Side-chain replacements in a minibinder against a Halomonas HybE chaperone

The target is a HybE-family [NiFe] hydrogenase assembly chaperone from Halomonas, possibly one domain of it.

Target sequence: MQALSPEQYGRLRQLADAWTRHHFKAAKQEPHFNPRLGVDALCFQPLGDELLGALITPLSLSLAMLSQDPEALPPDVGATRRVALPSGDYWFAAERLEPGLGFWRCQVLDDLSDVESLQQASRLAQQLMERVMTSDDG

Starting binder sequence: MSEAERRAAYIRRLFIRLLENGSDADVRRELRSSIEAARASGLGTPDVEQHLDIWEPILRLYEKAYARAAAQ

In silico complex, binder last:
Amino acid sequence: MQALSPEQYGRLRQLADAWTRHHFKAAKQEPHFNPRLGVDALCFQPLGDELLGALITPLSLSLAMLSQDPEALPPDVGATRRVALPSGDYWFAAERLEPGLGFWRCQVLDDLSDVESLQQASRLAQQLMERVMTSDDG
Amino acid sequence: MSEAERRAAYIRRLFIRLLENGSDADVRRELRSSIEAARASGLGTPDVEQHLDIWEPILRLYEKAYARAAAQ
Repeated sequence: MQALSPEQYGRLRQLADAWTRHHFKAAKQEPHFNPRLGVDALCFQPLGDELLGALITPLSLSLAMLSQDPEALPPDVGATRRVALPSGDYWFAAERLEPGLGFWRCQVLDDLSDVESLQQASRLAQQLMERVMTSDDG
Repeated sequence: MSEAERRAAYIRRLFIRLLENGSDADVRRELRSSIEAARASGLGTPDVEQHLDIWEPILRLYEKAYARAAAQ
């Protein structure tokens, strides 16, 4: 909820830029590529030594998690990880974007072609994060 | 597109509607029914099952919230 530090915002910019360098050309060739959307890291908040939030791309909406420490080793390619969030457990998969930069991704929506605007995409990300971070004490 | 993929796409659209308007009881009921039918089919791919494992717990949060409100 509170603003992130300049260093934390820098990590998110690194993530978005690396995603673009690694994926954007191929993403443009996908039939469900949504030209109304860019690459946005939204609603990130600290979770221990990591940052957790939503990653919007022209192809998908995902939960994303990465180390706050730029010197941390990226996760091993092929690794998976169960992450306990207030709403329950989520399985994240390691993605490597560059030799020194990777992150954990849980893809929630694999097709955003039905999303009509940036505003709608941002709202979906906000609603998703609000629900995921809400305790399921039932 | 396979039947499993077509079913998953329908469920994805319902999930988007849930995020946009979780108070809509018809959306919640249809999404629950569609997830249950997809699971019962036994024909889903691992990718489809992985998405259902993400969507269903989130649906449950909405269901609990609105079941309480409806009882009052």

All structures and outcomes here are computed by a structural model, and none has been verified by measurement.

Round 1 makes two replacements in the starting binder's third helix, I to A at position 58 and K to R at position 64. I58 lightly touches target Y90, L128, R131 and V132, and K64 forms a salt bridge with target D136. The variant is predicted to bind far more weakly, so the starting design remains the current lead. No reliable bound arrangement emerges. Arginine keeps the charge, so a gap left by alanine over a largely hydrophobic patch is a plausible cause, though neither replacement is tested alone.

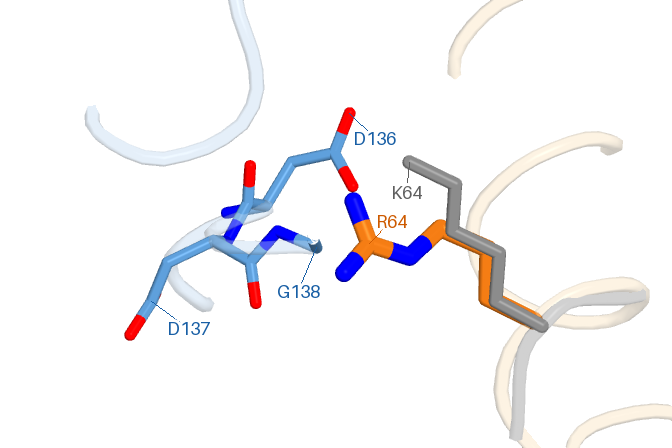
K to R at position 64, overlaid on the earlier design's pose near target D136, D137 and G138, with the old side chain gray, the new one orange and target residues blue. In every panel, a dashed line is a polar contact in that particular model; the text counts only contacts that most of the models share.

Round 2 changes I to V at position 16 and E to T at position 20, in the first helix. I16 packs against target L109 and L124, while E20 hydrogen-bonds to target Q120 and rests on L124. Predicted binding is diminished, and both are discarded. V16 reaches the same leucines, and T20 keeps only the L124 contact. Thinner hydrophobic packing and threonine's poor fit in helices may matter more than the lost hydrogen bond.

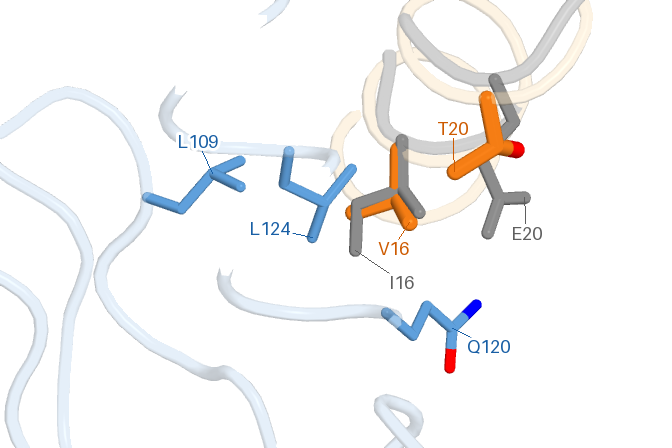
I to V at position 16 and E to T at position 20, with target L109, Q120 and L124.

Round 3 changes E to G at position 20 and L to E at position 61. Binder E20 contacts target Q120 and L124, and binder L61 lies against target S87 and D136. The likely result is much worse binding, and the current lead stays. The model cannot place this variant with confidence. Glycine may destabilize the first helix, and the new glutamate may be repelled by D136.

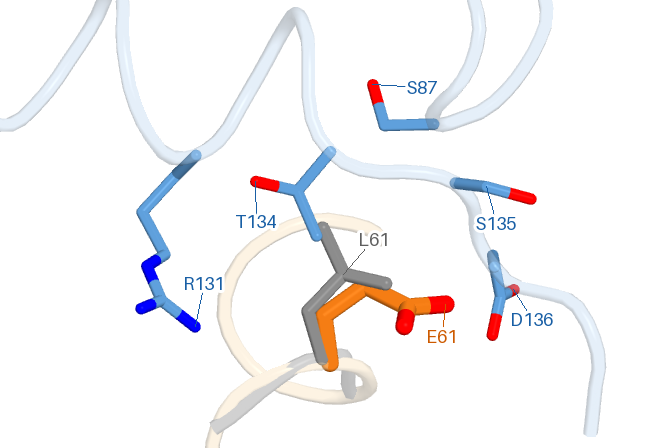
L to E at position 61, overlaid on the earlier design's pose near target S87, R131 and D136.

Round 4 changes E to L at position 49 and H to K at position 51, in the third helix. E49 has no lasting target contact, and H51 packs against target D110. With both present, the binder's hold is predicted to tighten greatly, and this variant becomes the current lead. K51 adds a salt bridge to D110, while binder R12 gives up its own bridge to D110 and its packing on target L109. L49 stays clear of the target. Both replacements make the binder less negative near an acidic loop, which may explain the gain, but their shares cannot be separated.

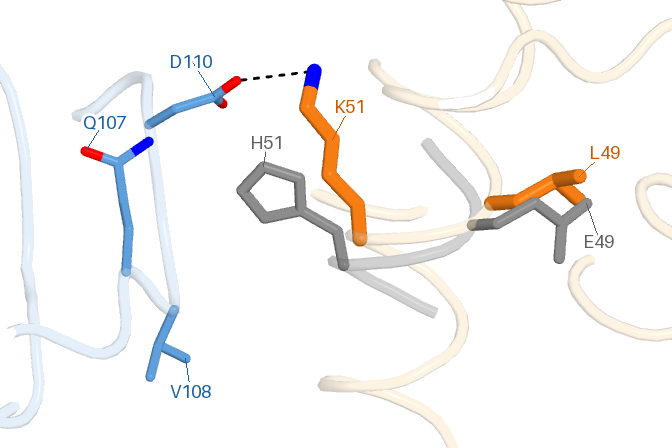
H to K at position 51 and E to L at position 49, with target Q107, V108 and D110.

Round 5 changes A to E at position 65, where the binder's alanine only grazes target R131. The binder is now expected to bind more readily, and E65 is carried forward. It forms a salt bridge with R131, which also gains packing from binder I58 and a hydrogen bond from binder Y62. Binder R12 regains target L109, and binder L61 leaves target S87. The benefit may come from this broader settling around R131 as much as from the charge pair.

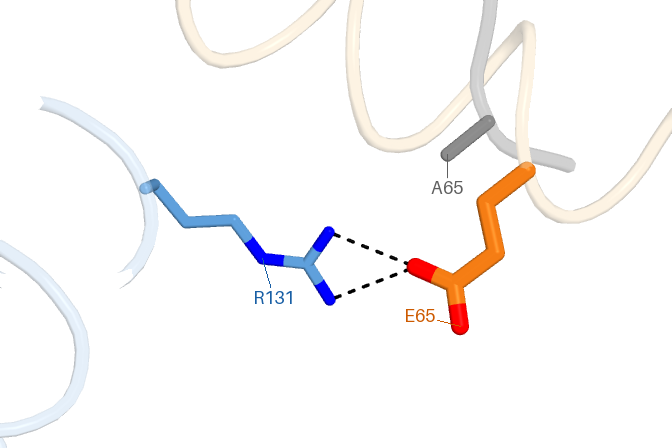
A to E at position 65, with target R131.

Round 6 changes E to Y at position 65, where the glutamate pairs with target R131. The modelled association is far weaker than in the current lead, which keeps E65. Tyrosine hardly reaches R131, and the arginine loses its I58 packing and Y62 hydrogen bond. The bridge from binder R60 to target D136 also goes. Since alanine serves here in earlier designs, the bulky ring probably does harm beyond removing a charge.

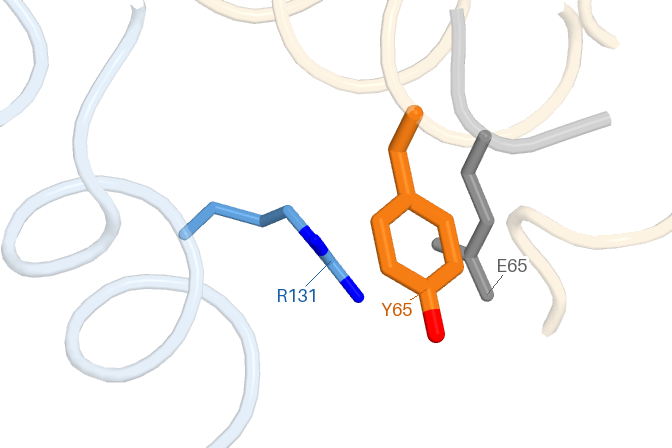
E to Y at position 65, with target R131.

Round 7 changes T to S at position 45, in a binder loop, and Y to A at position 66, in the third helix. Neither original residue consistently touches the target. Predicted binding is preserved, and the current lead is unchanged. The new residues also stay out of the interface, which probably accounts for the tolerance, although binder R60 loses its bridge to target D136.

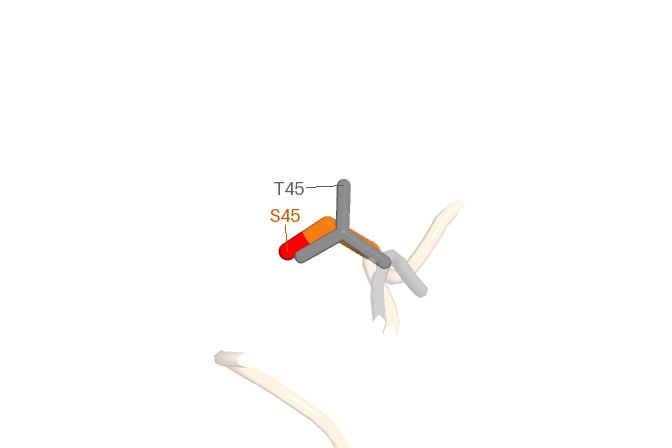
T to S at position 45, with no target residue close enough to be drawn.

Round 8 changes L to K at position 19 and K to R at position 64. L19 packs against L124, Q127 and L128 on a target helix, and K64 pairs with target D136. Far worse binding is likely, and the pair is rejected. No dependable complex is obtained. Burying a charge against two leucines is the natural explanation, but R64 is shared with round 1 and cannot be excluded.

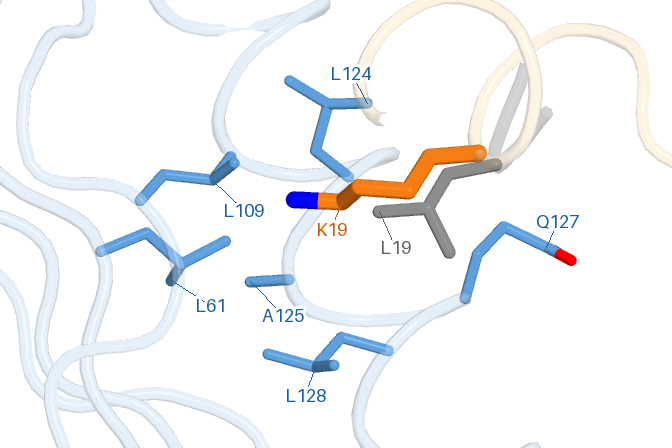
L to K at position 19, overlaid on the earlier design's pose near target L109, L124, Q127 and L128.

Round 9 changes A to Y at position 8 and P to M at position 57. A8, in the first helix, makes no regular target contact, and P57, in the third, just brushes target S87. Together they are predicted to tighten the binder's hold, and the variant becomes the current lead. Y8 packs on and hydrogen-bonds to target D110, and M57 lies against target G88 and Y90. Binder Q50 gains a hydrogen bond to the backbone of target W91, and binder K51 trades its D110 salt bridge for a hydrogen bond to target Q107. Binder R12 and I54 lose contacts with the target's D111 backbone and C106, respectively. Wider coverage and removal of a helix-straining proline could each contribute.

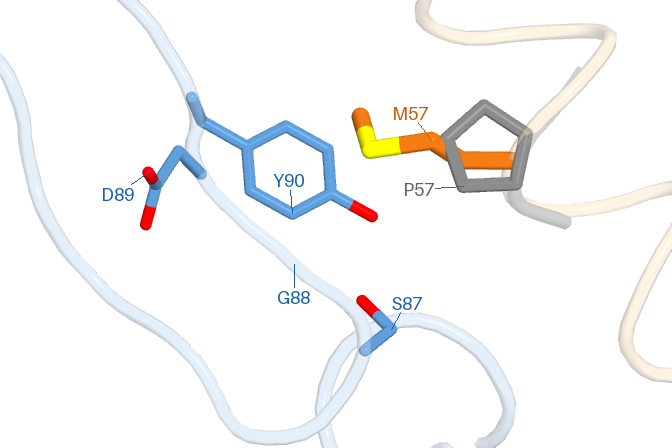
P to M at position 57, with target S87, G88, D89 and Y90.

Round 10 changes M to R at position 57, where methionine covers target G88 and Y90. The binder is predicted to bind about as before, and M57 is kept. Arginine retains that packing, adds target S87 and hydrogen-bonds to the backbone of target D89, while binder I58 loses target V132. Its long aliphatic stem can apparently stand in for methionine.

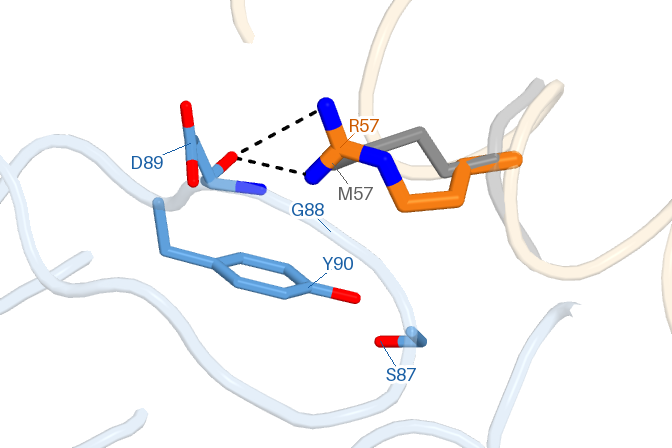
M to R at position 57, with target S87, G88, D89 and Y90.

Round 11 changes R to H at position 60, whose arginine forms a salt bridge with target D136. The computed interaction is about as strong as in the current lead, which stands. H60 hydrogen-bonds to D136, and binder R68 reaches the backbone of target G138. A full positive charge seems unnecessary here, perhaps because binder K64 also serves D136.

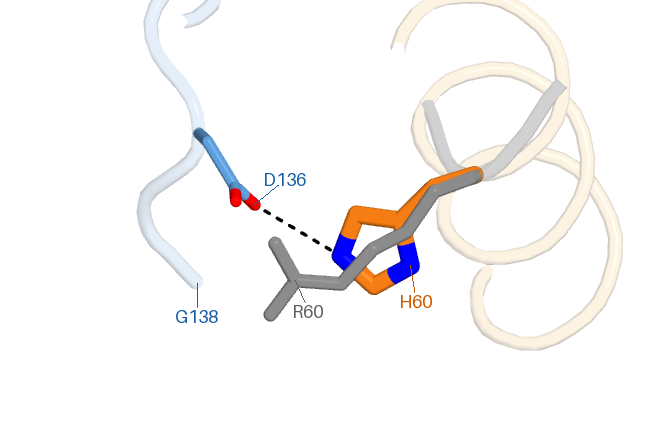
R to H at position 60, with target D136 and G138.

Round 12 changes E to A at position 20 and Q to D at position 50. E20 hydrogen-bonds to target Q120 and packs on L124, and Q50 hydrogen-bonds to the target's W91 backbone. Modelled binding is essentially preserved, and neither is adopted. A20 only skims L124, and D50 has no stable contact. Both hydrogen bonds thus appear dispensable, which suggests that the losses in rounds 2 and 3 arise from helix stability or the accompanying replacements.

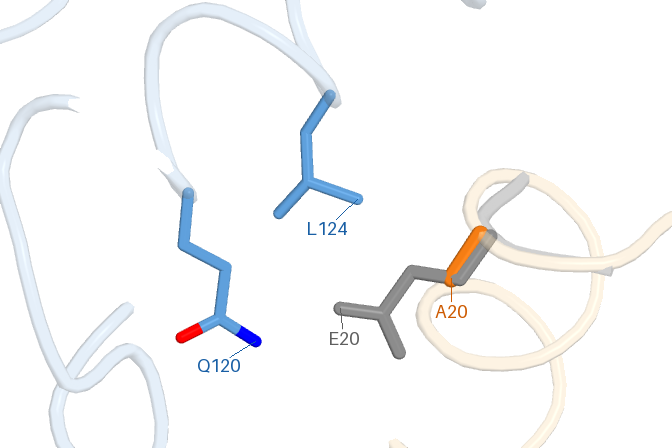
E to A at position 20, with target Q120 and L124.

Round 13 changes F to L at position 15 and I to T at position 54. F15 packs against target V108 and L109, and I54 against target Y90 and V108. The prediction is much worse binding, and the current lead is retained. L15 reaches only L109, and T54 merely grazes target C106. Binder K51 also leaves V108, and binder I58 leaves target R131, while a restored bridge from K51 to target D110 does not compensate. Uncovering the hydrophobic strand around V108 is the probable cost, though it cannot be assigned to one replacement.

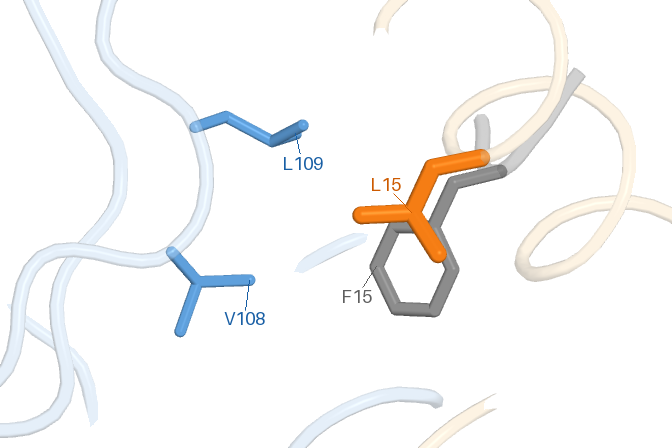
F to L at position 15, with target V108 and L109.

Round 14 changes V to L at position 27 and E to A at position 65. V27, in the second helix, has no steady target contact, while E65 pairs with target R131. The binder's hold is expected to stay about level, and neither is carried forward. Neither new residue engages the target. The contacts do not explain why glutamate helps in round 5 yet seems expendable here; the additions from round 9 may cushion its loss.

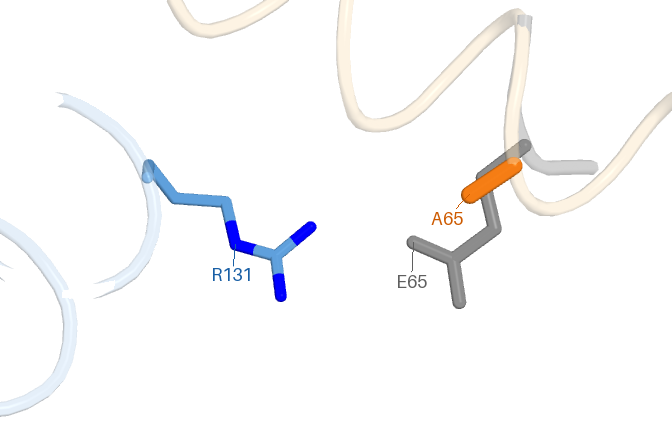
E to A at position 65, with target R131.

Round 15 changes R to K at position 60 and Y to E at position 62. R60 bridges to target D136, and Y62 packs on and hydrogen-bonds to target R131. The binder is predicted to bind much as before, leaving the current lead in place. K60 scarcely touches D136, and E62 takes over the R131 salt bridge from binder E65. One acidic partner apparently substitutes for another.

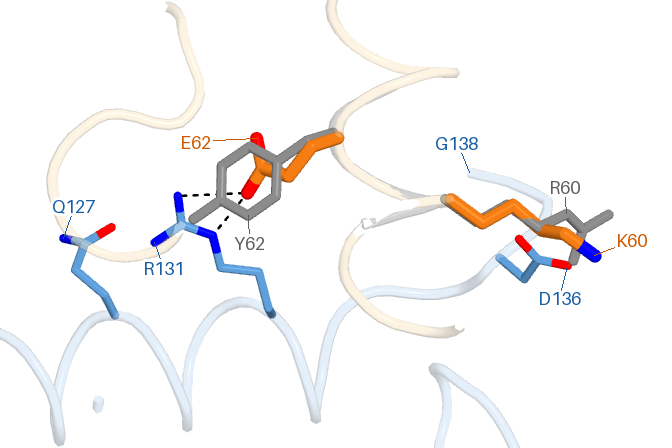
Y to E at position 62 and R to K at position 60, with target R131 and D136.

Round 16 changes E to Y at position 20 and L to N at position 61. Binder E20 contacts target Q120 and L124, and binder L61 packs on target R131 and D136. Predicted binding is about as strong as in the current lead, which is kept. Y20 spreads over target Q120, R123 and L124, and N61 hydrogen-bonds to R131 and the backbone of target T134. These contacts may simply offset those given up. Position 61 seems to accept a neutral polar residue, consistent with charge being a problem in round 3.

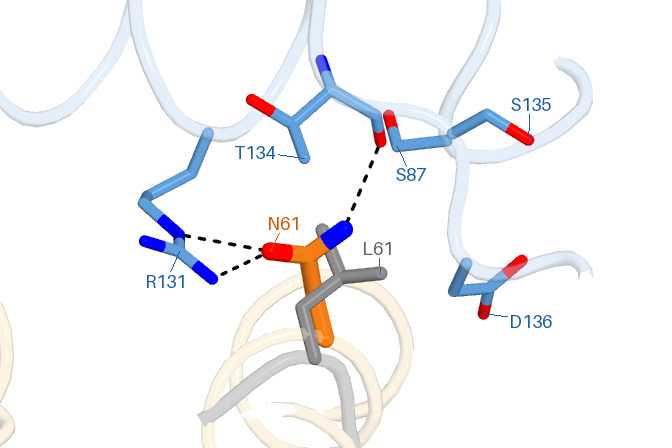
L to N at position 61, with target R131, T134 and D136.

Round 17 changes R to Q at position 60 and K to V at position 64. Both original residues form salt bridges with target D136. Computed binding is preserved, and the current lead does not change. Q60 and V64 make only glancing contact with D136. These bridges probably add little, as is common for exposed charges near a flexible chain end.

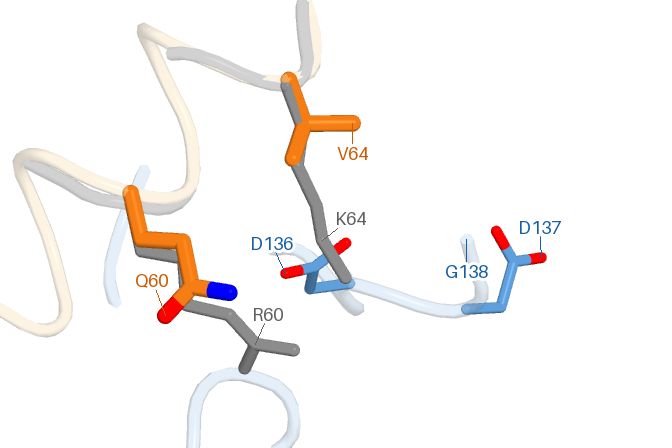
K to V at position 64 and R to Q at position 60, with target D136, D137 and G138.

Round 18 combines V to L at position 27 with M to R at position 57. V27 lies outside the interface, and M57 rests on target G88 and Y90. Binding is likely unchanged, and neither is adopted. R57 repeats its contacts from round 10, and L27 stays off the target, suggesting that this replacement is neutral.

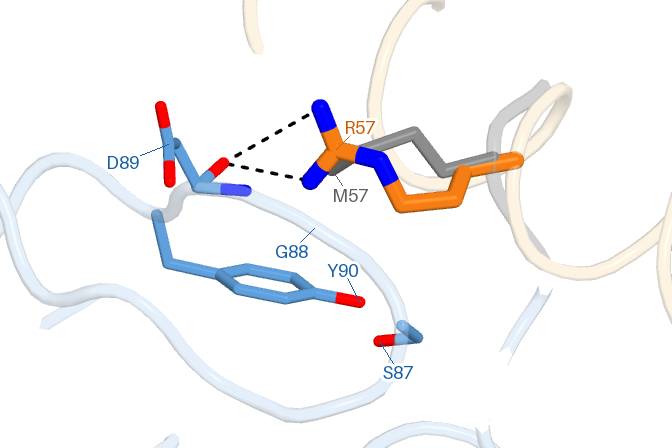
M to R at position 57, with target S87, G88, D89 and Y90.

Round 19 changes R to E at position 12 and Q to A at position 50. R12 packs on target L109 and D111 and forms salt bridges with D110 and D111, while Q50 hydrogen-bonds to the target's W91 backbone. The binder's hold is predicted to remain about the same, and the current lead stays. E12 keeps L109 and hydrogen-bonds to the D110 backbone, but sits near both aspartates. A50 makes no lasting contact, binder Y8 loses D110, and binder F15 loses target V108. A renewed bridge from binder K51 to D110 may compensate, but the contacts do not fully explain this tolerance.

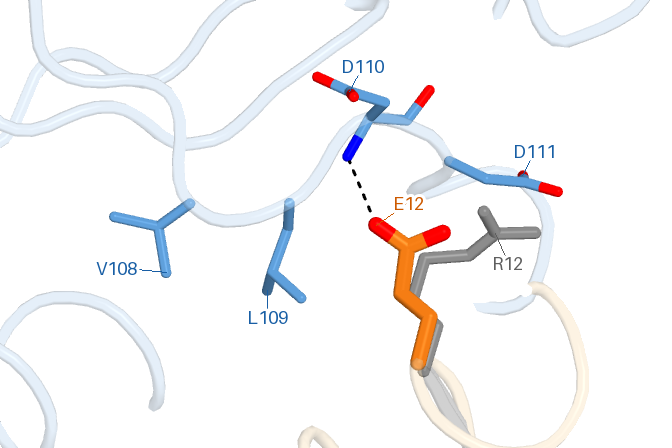
R to E at position 12, with target V108, L109, D110 and D111.

The best design overall is that of round 9, carrying Y8, L49, K51, M57 and E65. It has a confidently modelled interface and is predicted to bind far better than the starting design.

Final binder sequence: MSEAERRYAYIRRLFIRLLENGSDADVRRELRSSIEAARASGLGTPDVLQKLDIWEMILRLYEKEYARAAAQ

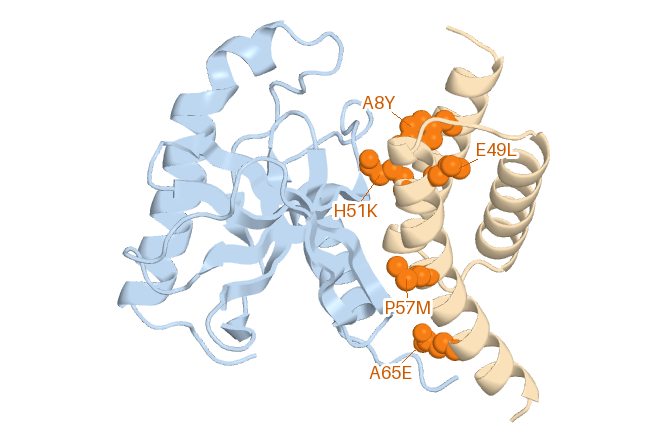
The whole final complex, with the target pale blue, the binder pale orange and the side chains that differ from the start as orange spheres.

The predictions favor a binder that covers the target's hydrophobic surface at Y90, V108, L109, L124 and L128. Binder F15, I16, L19, I54 and I58 appear to carry this interface and are best kept large and nonpolar, although each is changed only alongside another replacement. Binder W55, never varied, packs on L109 and hydrogen-bonds to the V108 backbone. Around this core, the predictions favor K51 with L49 and Y8 with M57, engaging target D110, Q107 and Y90. Position 57 suits a long side chain, methionine or arginine. Glutamate at 65 complements target R131, though it seems optional in the final design.

The polar rim is more forgiving, with binder positions 12, 20, 50, 60, 62 and 64 each accepting some replacements with little predicted change. The predictions argue against shrinking the hydrophobic core, putting polar or charged groups into it, or placing tyrosine at 65. Less certainly, they disfavor glycine or threonine at 20, glutamate at 61 and arginine at 64, which appear only in paired replacements.